# Mutating a minibinder against inosine-5-monophosphate dehydrogenase

The target is inosine-5-monophosphate dehydrogenase from Flavobacteriaceae.

Target sequence: MAIKNFKSPDTKTGILPDKILVSDYMVPRNRLITFTPKLSIGEAMQILVTNNIAGACVLDEDDAILGMISEGDCMKKIANSRYYNIPLHDQTVEEYMETIVESIKGDTNIFDAAHMFCTSRRNRFPVTEGNKIIGQISRKDVLKAALEMR

Starting binder sequence: MNEEDKAFLFELDGDADVVALVDEDIIVVFVRTKTSKYILYFDNDEDFTLEEIKEFLREFLKKQ

A model of the two together, with the target as the first chain:
Amino acid sequence: MAIKNFKSPDTKTGILPDKILVSDYMVPRNRLITFTPKLSIGEAMQILVTNNIAGACVLDEDDAILGMISEGDCMKKIANSRYYNIPLHDQTVEEYMETIVESIKGDTNIFDAAHMFCTSRRNRFPVTEGNKIIGQISRKDVLKAALEMR
Amino acid sequence: MNEEDKAFLFELDGDADVVALVDEDIIVVFVRTKTSKYILYFDNDEDFTLEEIKEFLREFLKKQ
Repeated sequence: MAIKNFKSPDTKTGILPDKILVSDYMVPRNRLITFTPKLSIGEAMQILVTNNIAGACVLDEDDAILGMISEGDCMKKIANSRYYNIPLHDQTVEEYMETIVESIKGDTNIFDAAHMFCTSRRNRFPVTEGNKIIGQISRKDVLKAALEMR
Repeated sequence: MNEEDKAFLFELDGDADVVALVDEDIIVVFVRTKTSKYILYFDNDEDFTLEEIKEFLREFLKKQ
């Protein structure tokens, strides 16, 4: 077996600082598009498409996570509605959202966040403090954090 | 733009937890041993295999 042309590592740290936290690199809550549970499927799809986002958290009035809904979830319902002639405005995100939502705590270090991306195969997680959403972290955000350390 | 993120998680010989994040130009490797945490950077300019990264990490950790 021939060794590929890997470069030697550019950096090494004896100890990775515990202070490199998800909350330091996440997209904060005030930049997130989120849904209320009573938002219609049609409205949700329009928002996702207009903003070019794959999905959004569904929150209660206290910013607690009730679920998540994706563009794919909305698309499937829109297609069924047209086939069966069912009005979309009567169908809400809370009726079709995924209610099992895996999230990351804001005080999670970047190493543990990277681990969670691998085990879950997700590209992003909602970030929480207590029971409230405070932001969203993506695999790209973790990569950015790592590159800034170099 | 990435269609699909690539990430690998493995345990290296029972001694270290390893997470590799692969992007278009770079591979970032986090290594946690019982005593230390390391971050390593590889250029992603050629094809590579998981076993080649593992062998590099074995040699790297011996020198620590």

All structures and binding effects here are computed, not measured.

## Q64E

The first parent is the starting binder, whose terminal Gln64 has no consistent target contact. What does glutamate do here?

Prediction: The modelled interface is about as good as before, so the parent stays. Glu64 only grazes target Thr13, probably too lightly to matter.

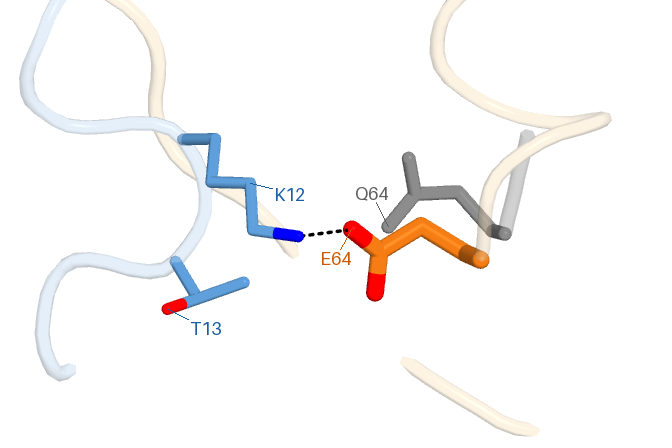
Q64E near target Lys12 and Thr13, with the old side chain gray, the new one orange and target residues blue. Here and below, any dashes link polar atoms that lie close in one sampled model; the text follows the consensus of the predictions, so the two can differ.

## F8S+I53K

Binder Phe8, in strand 1, brushes target Cys118, and Ile53, in the binder's helix, brushes target Phe6. How do serine and lysine compare?

Prediction: Expected binding hardly changes, and the parent is retained. The pose shifts, with Ser8 skimming target Arg139 and Lys53 resting against target Phe6. Contacts gained and lost elsewhere may cancel.

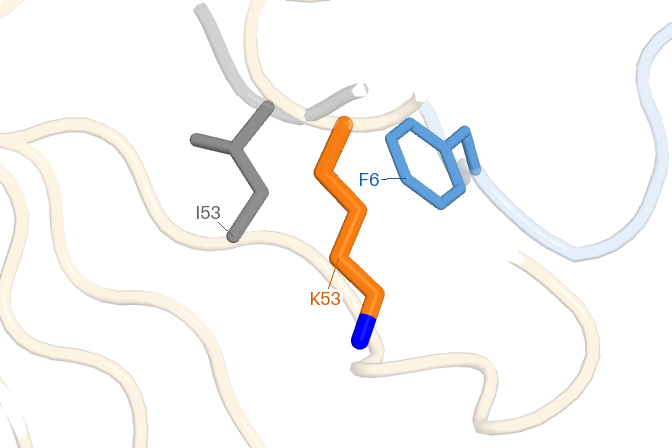
I53K beside target Phe6, with the old binder overlaid on the new pose.

## A7Y+F42Y

Binder Ala7, in strand 1, just reaches target Cys118, while Phe42, in strand 4, lies against target Phe6. What if both become tyrosine?

Prediction: The modelled interface holds level, and neither mutation is kept. Tyr7 meets target Ala114, Phe117, Cys118 and Arg139, hydrogen-bonding to the arginine's backbone. Tyr42 only grazes target Phe6 and Ser8, so a loss there may offset a gain.

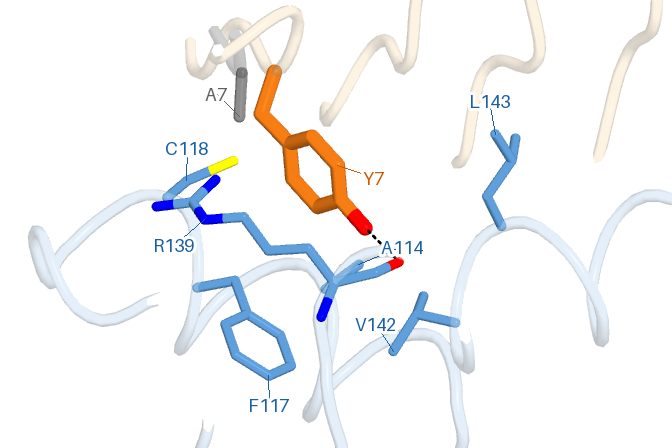
A7Y among target Ala114, Phe117, Cys118 and Arg139.

## K37A+E52D

Binder Lys37, in strand 4, touches target Leu16 and forms a salt bridge with target Asp18. Glu52, in the binder's helix, contacts target Lys4. What follows from shortening both?

Prediction: The modelled interface improves greatly, and this mutant becomes the parent. Asp52 forms a salt bridge with target Lys4, while binder Ala37 and Ile39 make backbone hydrogen bonds with target Gly14 and Lys12. Removing the long lysine may let the target pair with strand 4, though neither mutation can be credited alone.

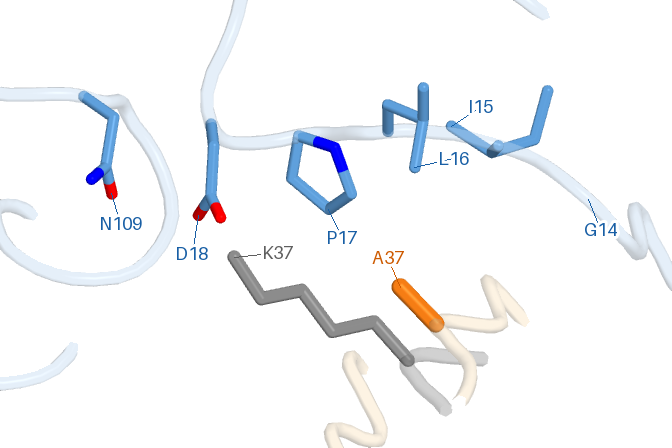
K37A with target Gly14, Leu16 and Asp18.

## L9Y

In strand 1, binder Leu9 sits against His115 and Cys118 of a target helix. How does tyrosine fare?

Prediction: L9Y is predicted to improve binding and is carried forward. Tyr9 has the same partners, so contacts alone do not explain the gain. A more polar group may suit the histidine's surroundings.

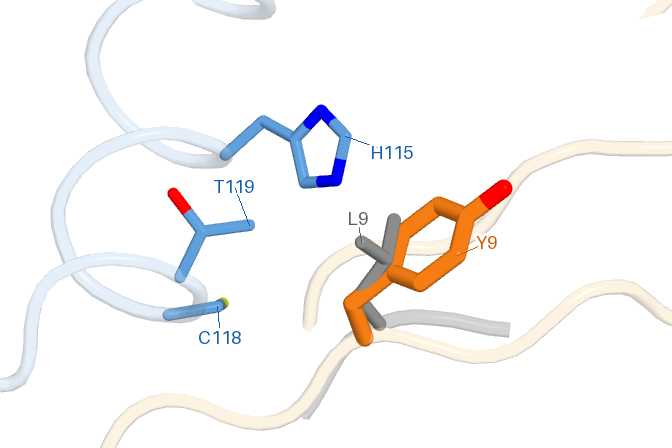
L9Y beside target His115, Cys118 and Thr119.

## Y41D

Binder Tyr41, in strand 4, lies against target Asp10, Ala146, Leu147 and Arg150, hydrogen-bonding to the backbones of Asp10 and Ala146. What happens with aspartate?

Prediction: The modelled interface deteriorates, so Tyr41 stays. Asp41 gains a salt bridge with target Arg150 and a hydrogen bond to the target's Lys12 backbone, but loses Asp10 and Ala146. The charge pair probably cannot replace a ring spanning the target's strand and helix.

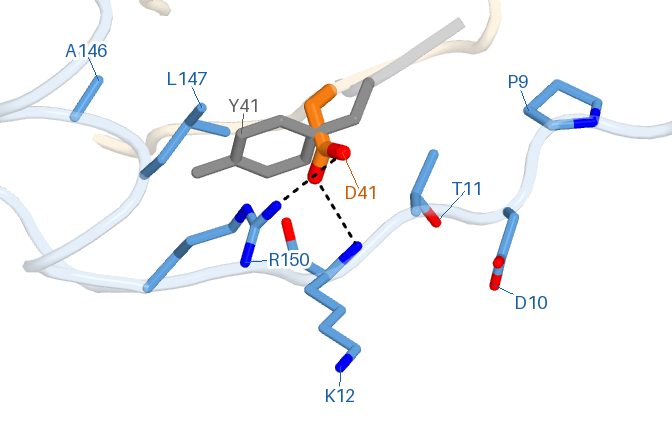
Y41D with target Asp10, Lys12, Ala146 and Arg150.

## Y9N

The parent's Tyr9 rests on target His115 and Cys118. Does the smaller asparagine make a difference?

Prediction: Computed binding is similar, and Tyr9 remains. Asn9 keeps both partners, and binder Asp17 gains a hydrogen bond to target His115. An aromatic ring seems unnecessary here.

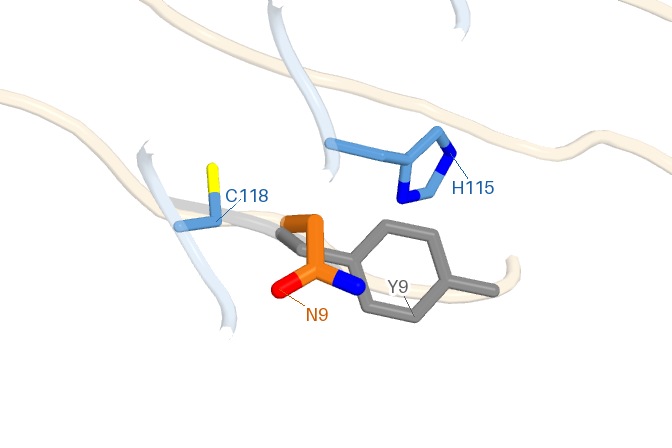
Y9N next to target His115 and Cys118.

## R32H+I39L

Binder Arg32, in strand 3, contacts target Phe111 and forms a salt bridge with target Asp112. Binder Ile39, in strand 4, touches target Ile15 and pairs backbones with target Lys12. What do histidine and leucine bring?

Prediction: The pair is predicted to impair binding severely and is dropped. His32 keeps Phe111 but loses the salt bridge. Leu39 keeps its backbone bond but trades Ile15 for target Ala146 and Met149. The lost charge pair is a plausible cause, although either mutation could contribute.

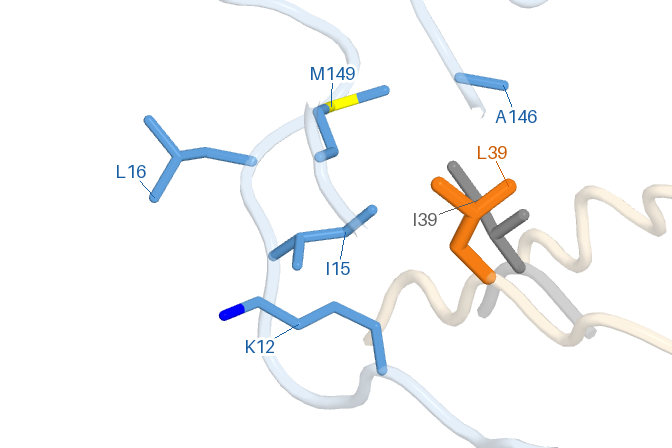
I39L among target Lys12, Ile15, Ala146 and Met149.

## L40Q

Binder Leu40, in strand 4, leans on target Pro9. How does glutamine compare?

Prediction: This mutation is predicted to impair binding, so the parent stands. Gln40 scarcely reaches Pro9, and the backbone bond between binder Ile39 and target Lys12 disappears. Nonpolar contact with the proline may hold this target segment in place.

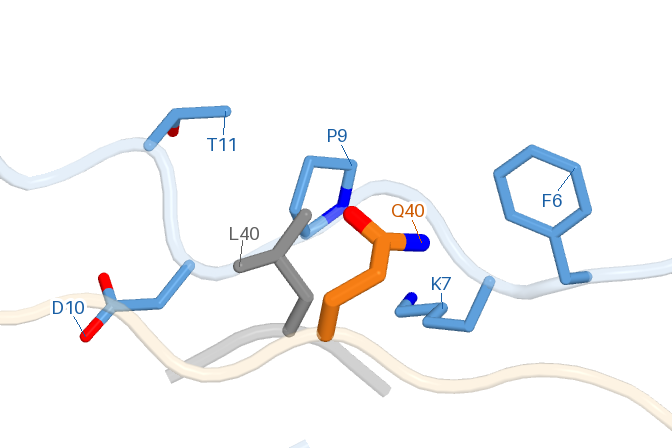
L40Q near target Pro9, Asp10 and Thr11.

## L21P

In strand 2, binder Leu21 nestles against target Val142 and Leu143. What is the effect of proline?

Prediction: The modelled interface deteriorates sharply, and Leu21 is retained. Pro21 touches only Leu143, and binder Phe30 loses target Ile110. Proline is shorter and lacks a backbone NH, so it probably both weakens the hydrophobic packing and disturbs the strand.

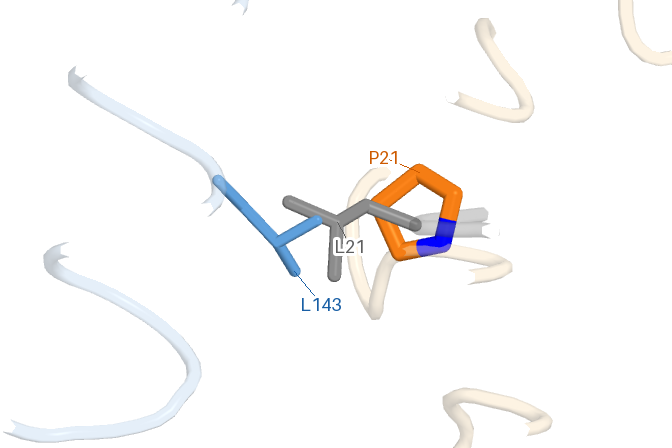
L21P beside target Leu143, with the old binder overlaid on the new pose.

## D5Q+V19L

Binder Asp5, in a loop, skims target Arg139 and Lys140. Binder Val19, in strand 2, contacts target Ala114, His115 and Cys118. What if both grow longer?

Prediction: Together they are predicted to impair binding greatly, and neither is kept. Gln5 grazes target Arg121, Leu19 adds target Phe111, and binder Arg32 loses its salt bridge with target Asp112. Leucine may crowd the target helix, but its effect is not isolated.

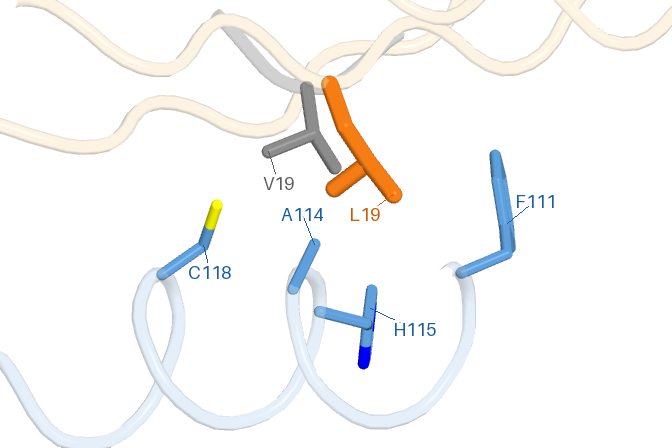
V19L facing target Phe111, Ala114, His115 and Cys118.

## L40D

The parent's Leu40 contacts target Pro9. What does a negative charge do in its place?

Prediction: The modelled interface deteriorates, and leucine stays. Asp40 forms a salt bridge with target Lys7 and a hydrogen bond with target Thr13. As with glutamine, however, the proline packing and binder Ile39's backbone bond are lost, suggesting that this position needs a nonpolar side chain.

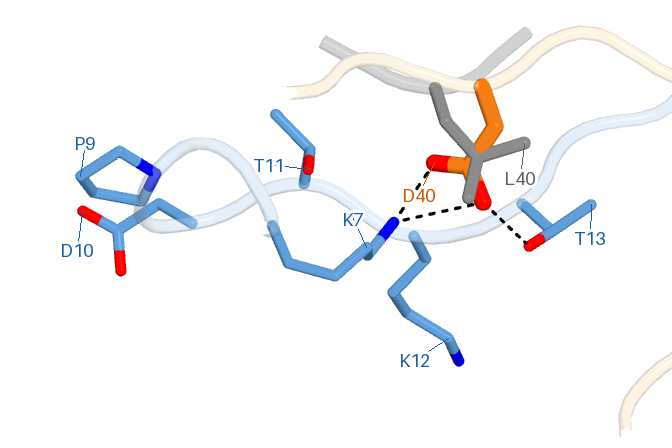
L40D with target Lys7, Pro9 and Thr13.

## V19S

Binder Val19 lies against target Ala114, His115 and Cys118. How does a small, polar serine fare?

Prediction: V19S is predicted to improve binding, giving a new parent. Ser19 keeps only the Ala114 contact. Less bulk may let the binder's sheet settle against the helix, which would also fit the result for the mutant carrying Leu19.

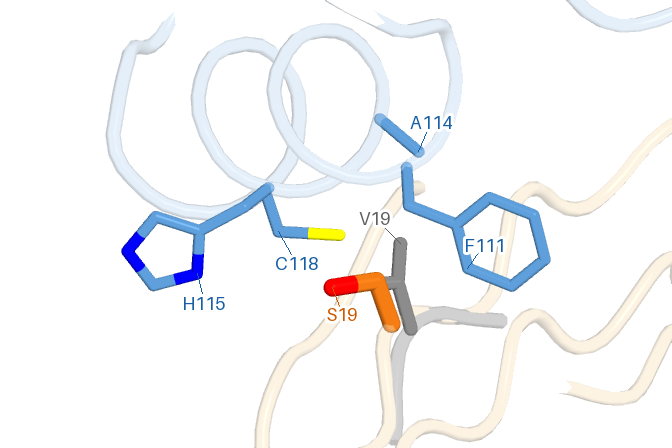
V19S facing target Phe111, Ala114, His115 and Cys118.

## D5F

In this parent, loop residue Asp5 has no lasting target contact. Does phenylalanine alter the picture?

Prediction: Modelled binding is essentially unchanged, and Asp5 remains. Phe5 finds no stable partner either, so the position appears peripheral.

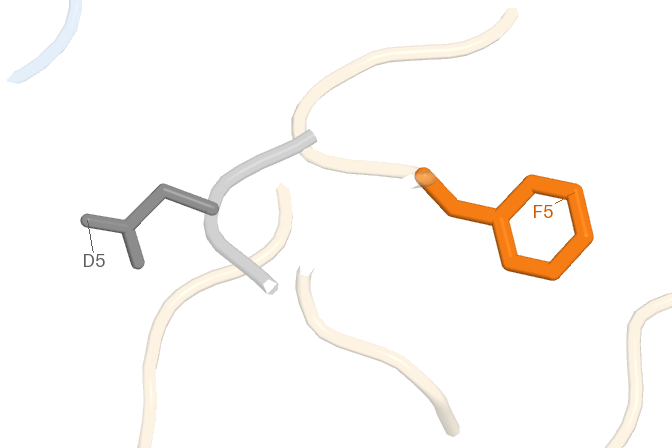
D5F with the old binder overlaid on the new pose and no target residue close enough to draw.

## A20I

Binder Ala20, in strand 2, lightly touches target Cys118. What comes of the bulkier isoleucine?

Prediction: The modelled interface is no better or worse, so the parent stays. Ile20 still only brushes Cys118. Side chains alternate sides along a strand, and this one probably points away from the target helix.

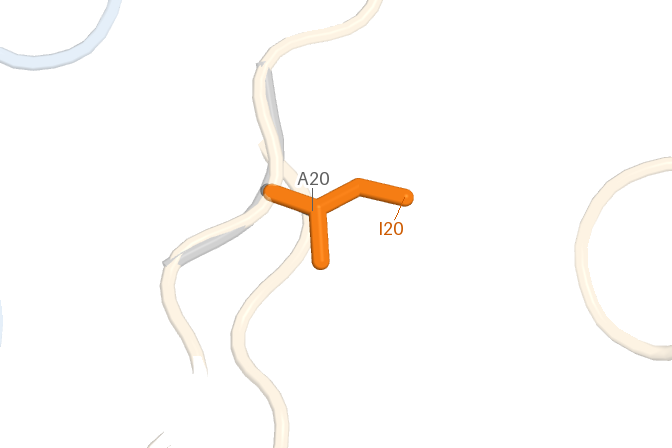
A20I, with no target residue close enough to draw.

## Y41W

Binder Tyr41 spans target Asp10, Ala146, Leu147 and Arg150. How does tryptophan compare?

Prediction: Expected binding is about equal, and tyrosine is retained. Trp41 preserves the hydrogen bonds to the Asp10 and Ala146 backbones, loses Leu147, and adds target Thr11, Lys12 and Met149. Either ring seems able to bridge this site, unlike aspartate.

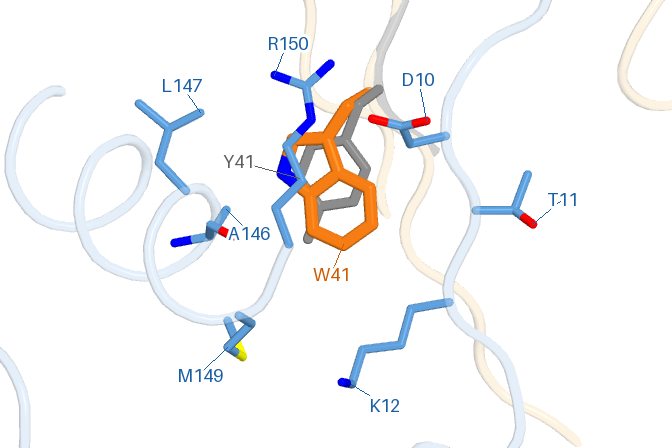
Y41W among target Asp10, Lys12, Ala146, Met149 and Arg150.

## F48Y+F60Y

Binder Phe48, in a loop, meets target Phe6, and Phe60, in the binder's helix, meets target Thr11. What does adding a hydroxyl to each do?

Prediction: Little changes in computed binding, and neither mutation is adopted. Each ring keeps its partner, so the hydroxyls appear tolerated, although binder Leu40 loses contact with target Pro9.

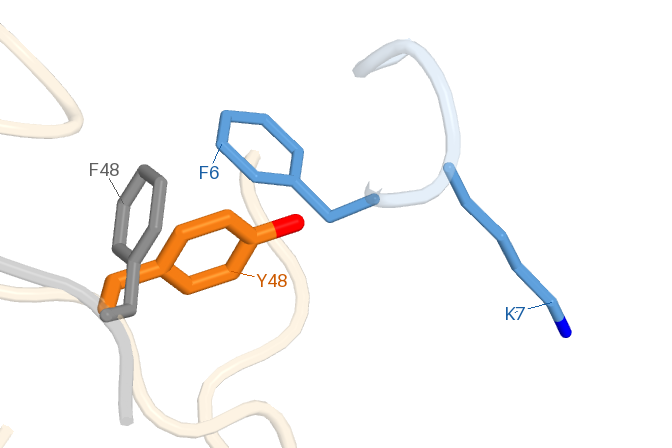
F48Y near target Phe6 and Lys7.

## D45G

Binder Asp45, in a loop, grazes target Phe6. What happens when glycine removes the side chain?

Prediction: The modelled interface fares about the same, and the parent stands. Gly45 has no persistent target contact, suggesting that the aspartate contributes little.

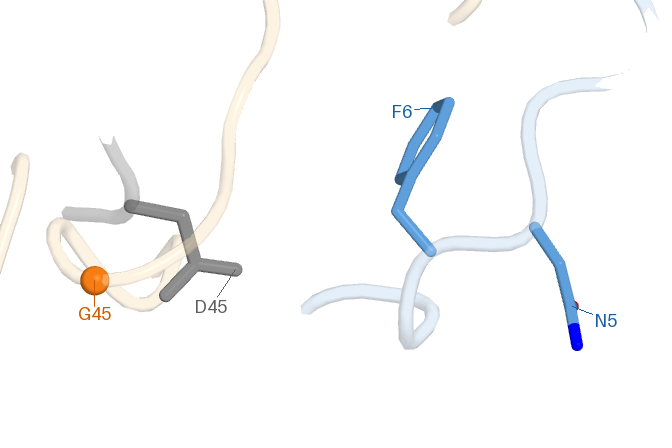
D45G near target Asn5 and Phe6.

## L9Y+V19S+K37A+E52D

The best design overall carries these four mutations and is predicted to bind far better than the starting binder, with a confidently modelled interface.

Final binder sequence: MNEEDKAFYFELDGDADVSALVDEDIIVVFVRTKTSAYILYFDNDEDFTLEDIKEFLREFLKKQ

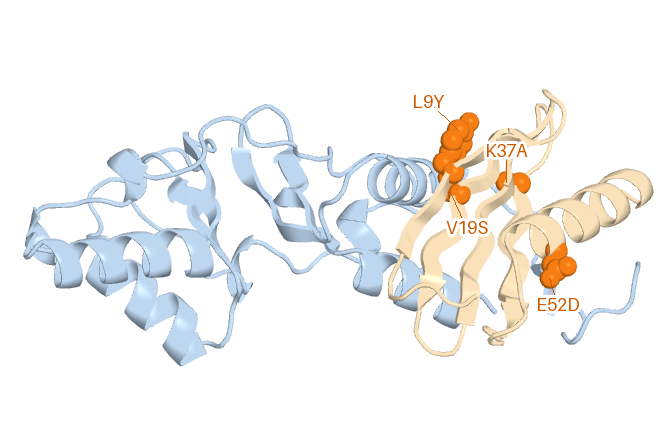
The final complex, with the target pale blue, the binder pale orange and side chains that differ from the start as orange spheres.

## What this target wants from a binder

Against the target's helices, the predictions favor a hydrophobic sheet face formed by binder Leu21, Val28 and Phe30, with Arg32 placed to pair with target Asp112. Binder position 19 does best with a small serine, and position 9 with tyrosine or asparagine rather than leucine.

Along the target's N-terminal segment, they favor backbone pairing from binder Ile39 and Tyr41 to target Lys12 and Asp10. This goes with a nonpolar side chain at binder position 40, tyrosine or tryptophan at 41, and Ala37 together with Asp52.

The predictions argue against proline at binder position 21, glutamine or aspartate at 40, aspartate at 41, and the combinations R32H+I39L and D5Q+V19L. At positions 40 and 41, a new salt bridge does not appear to repay lost packing and backbone pairing.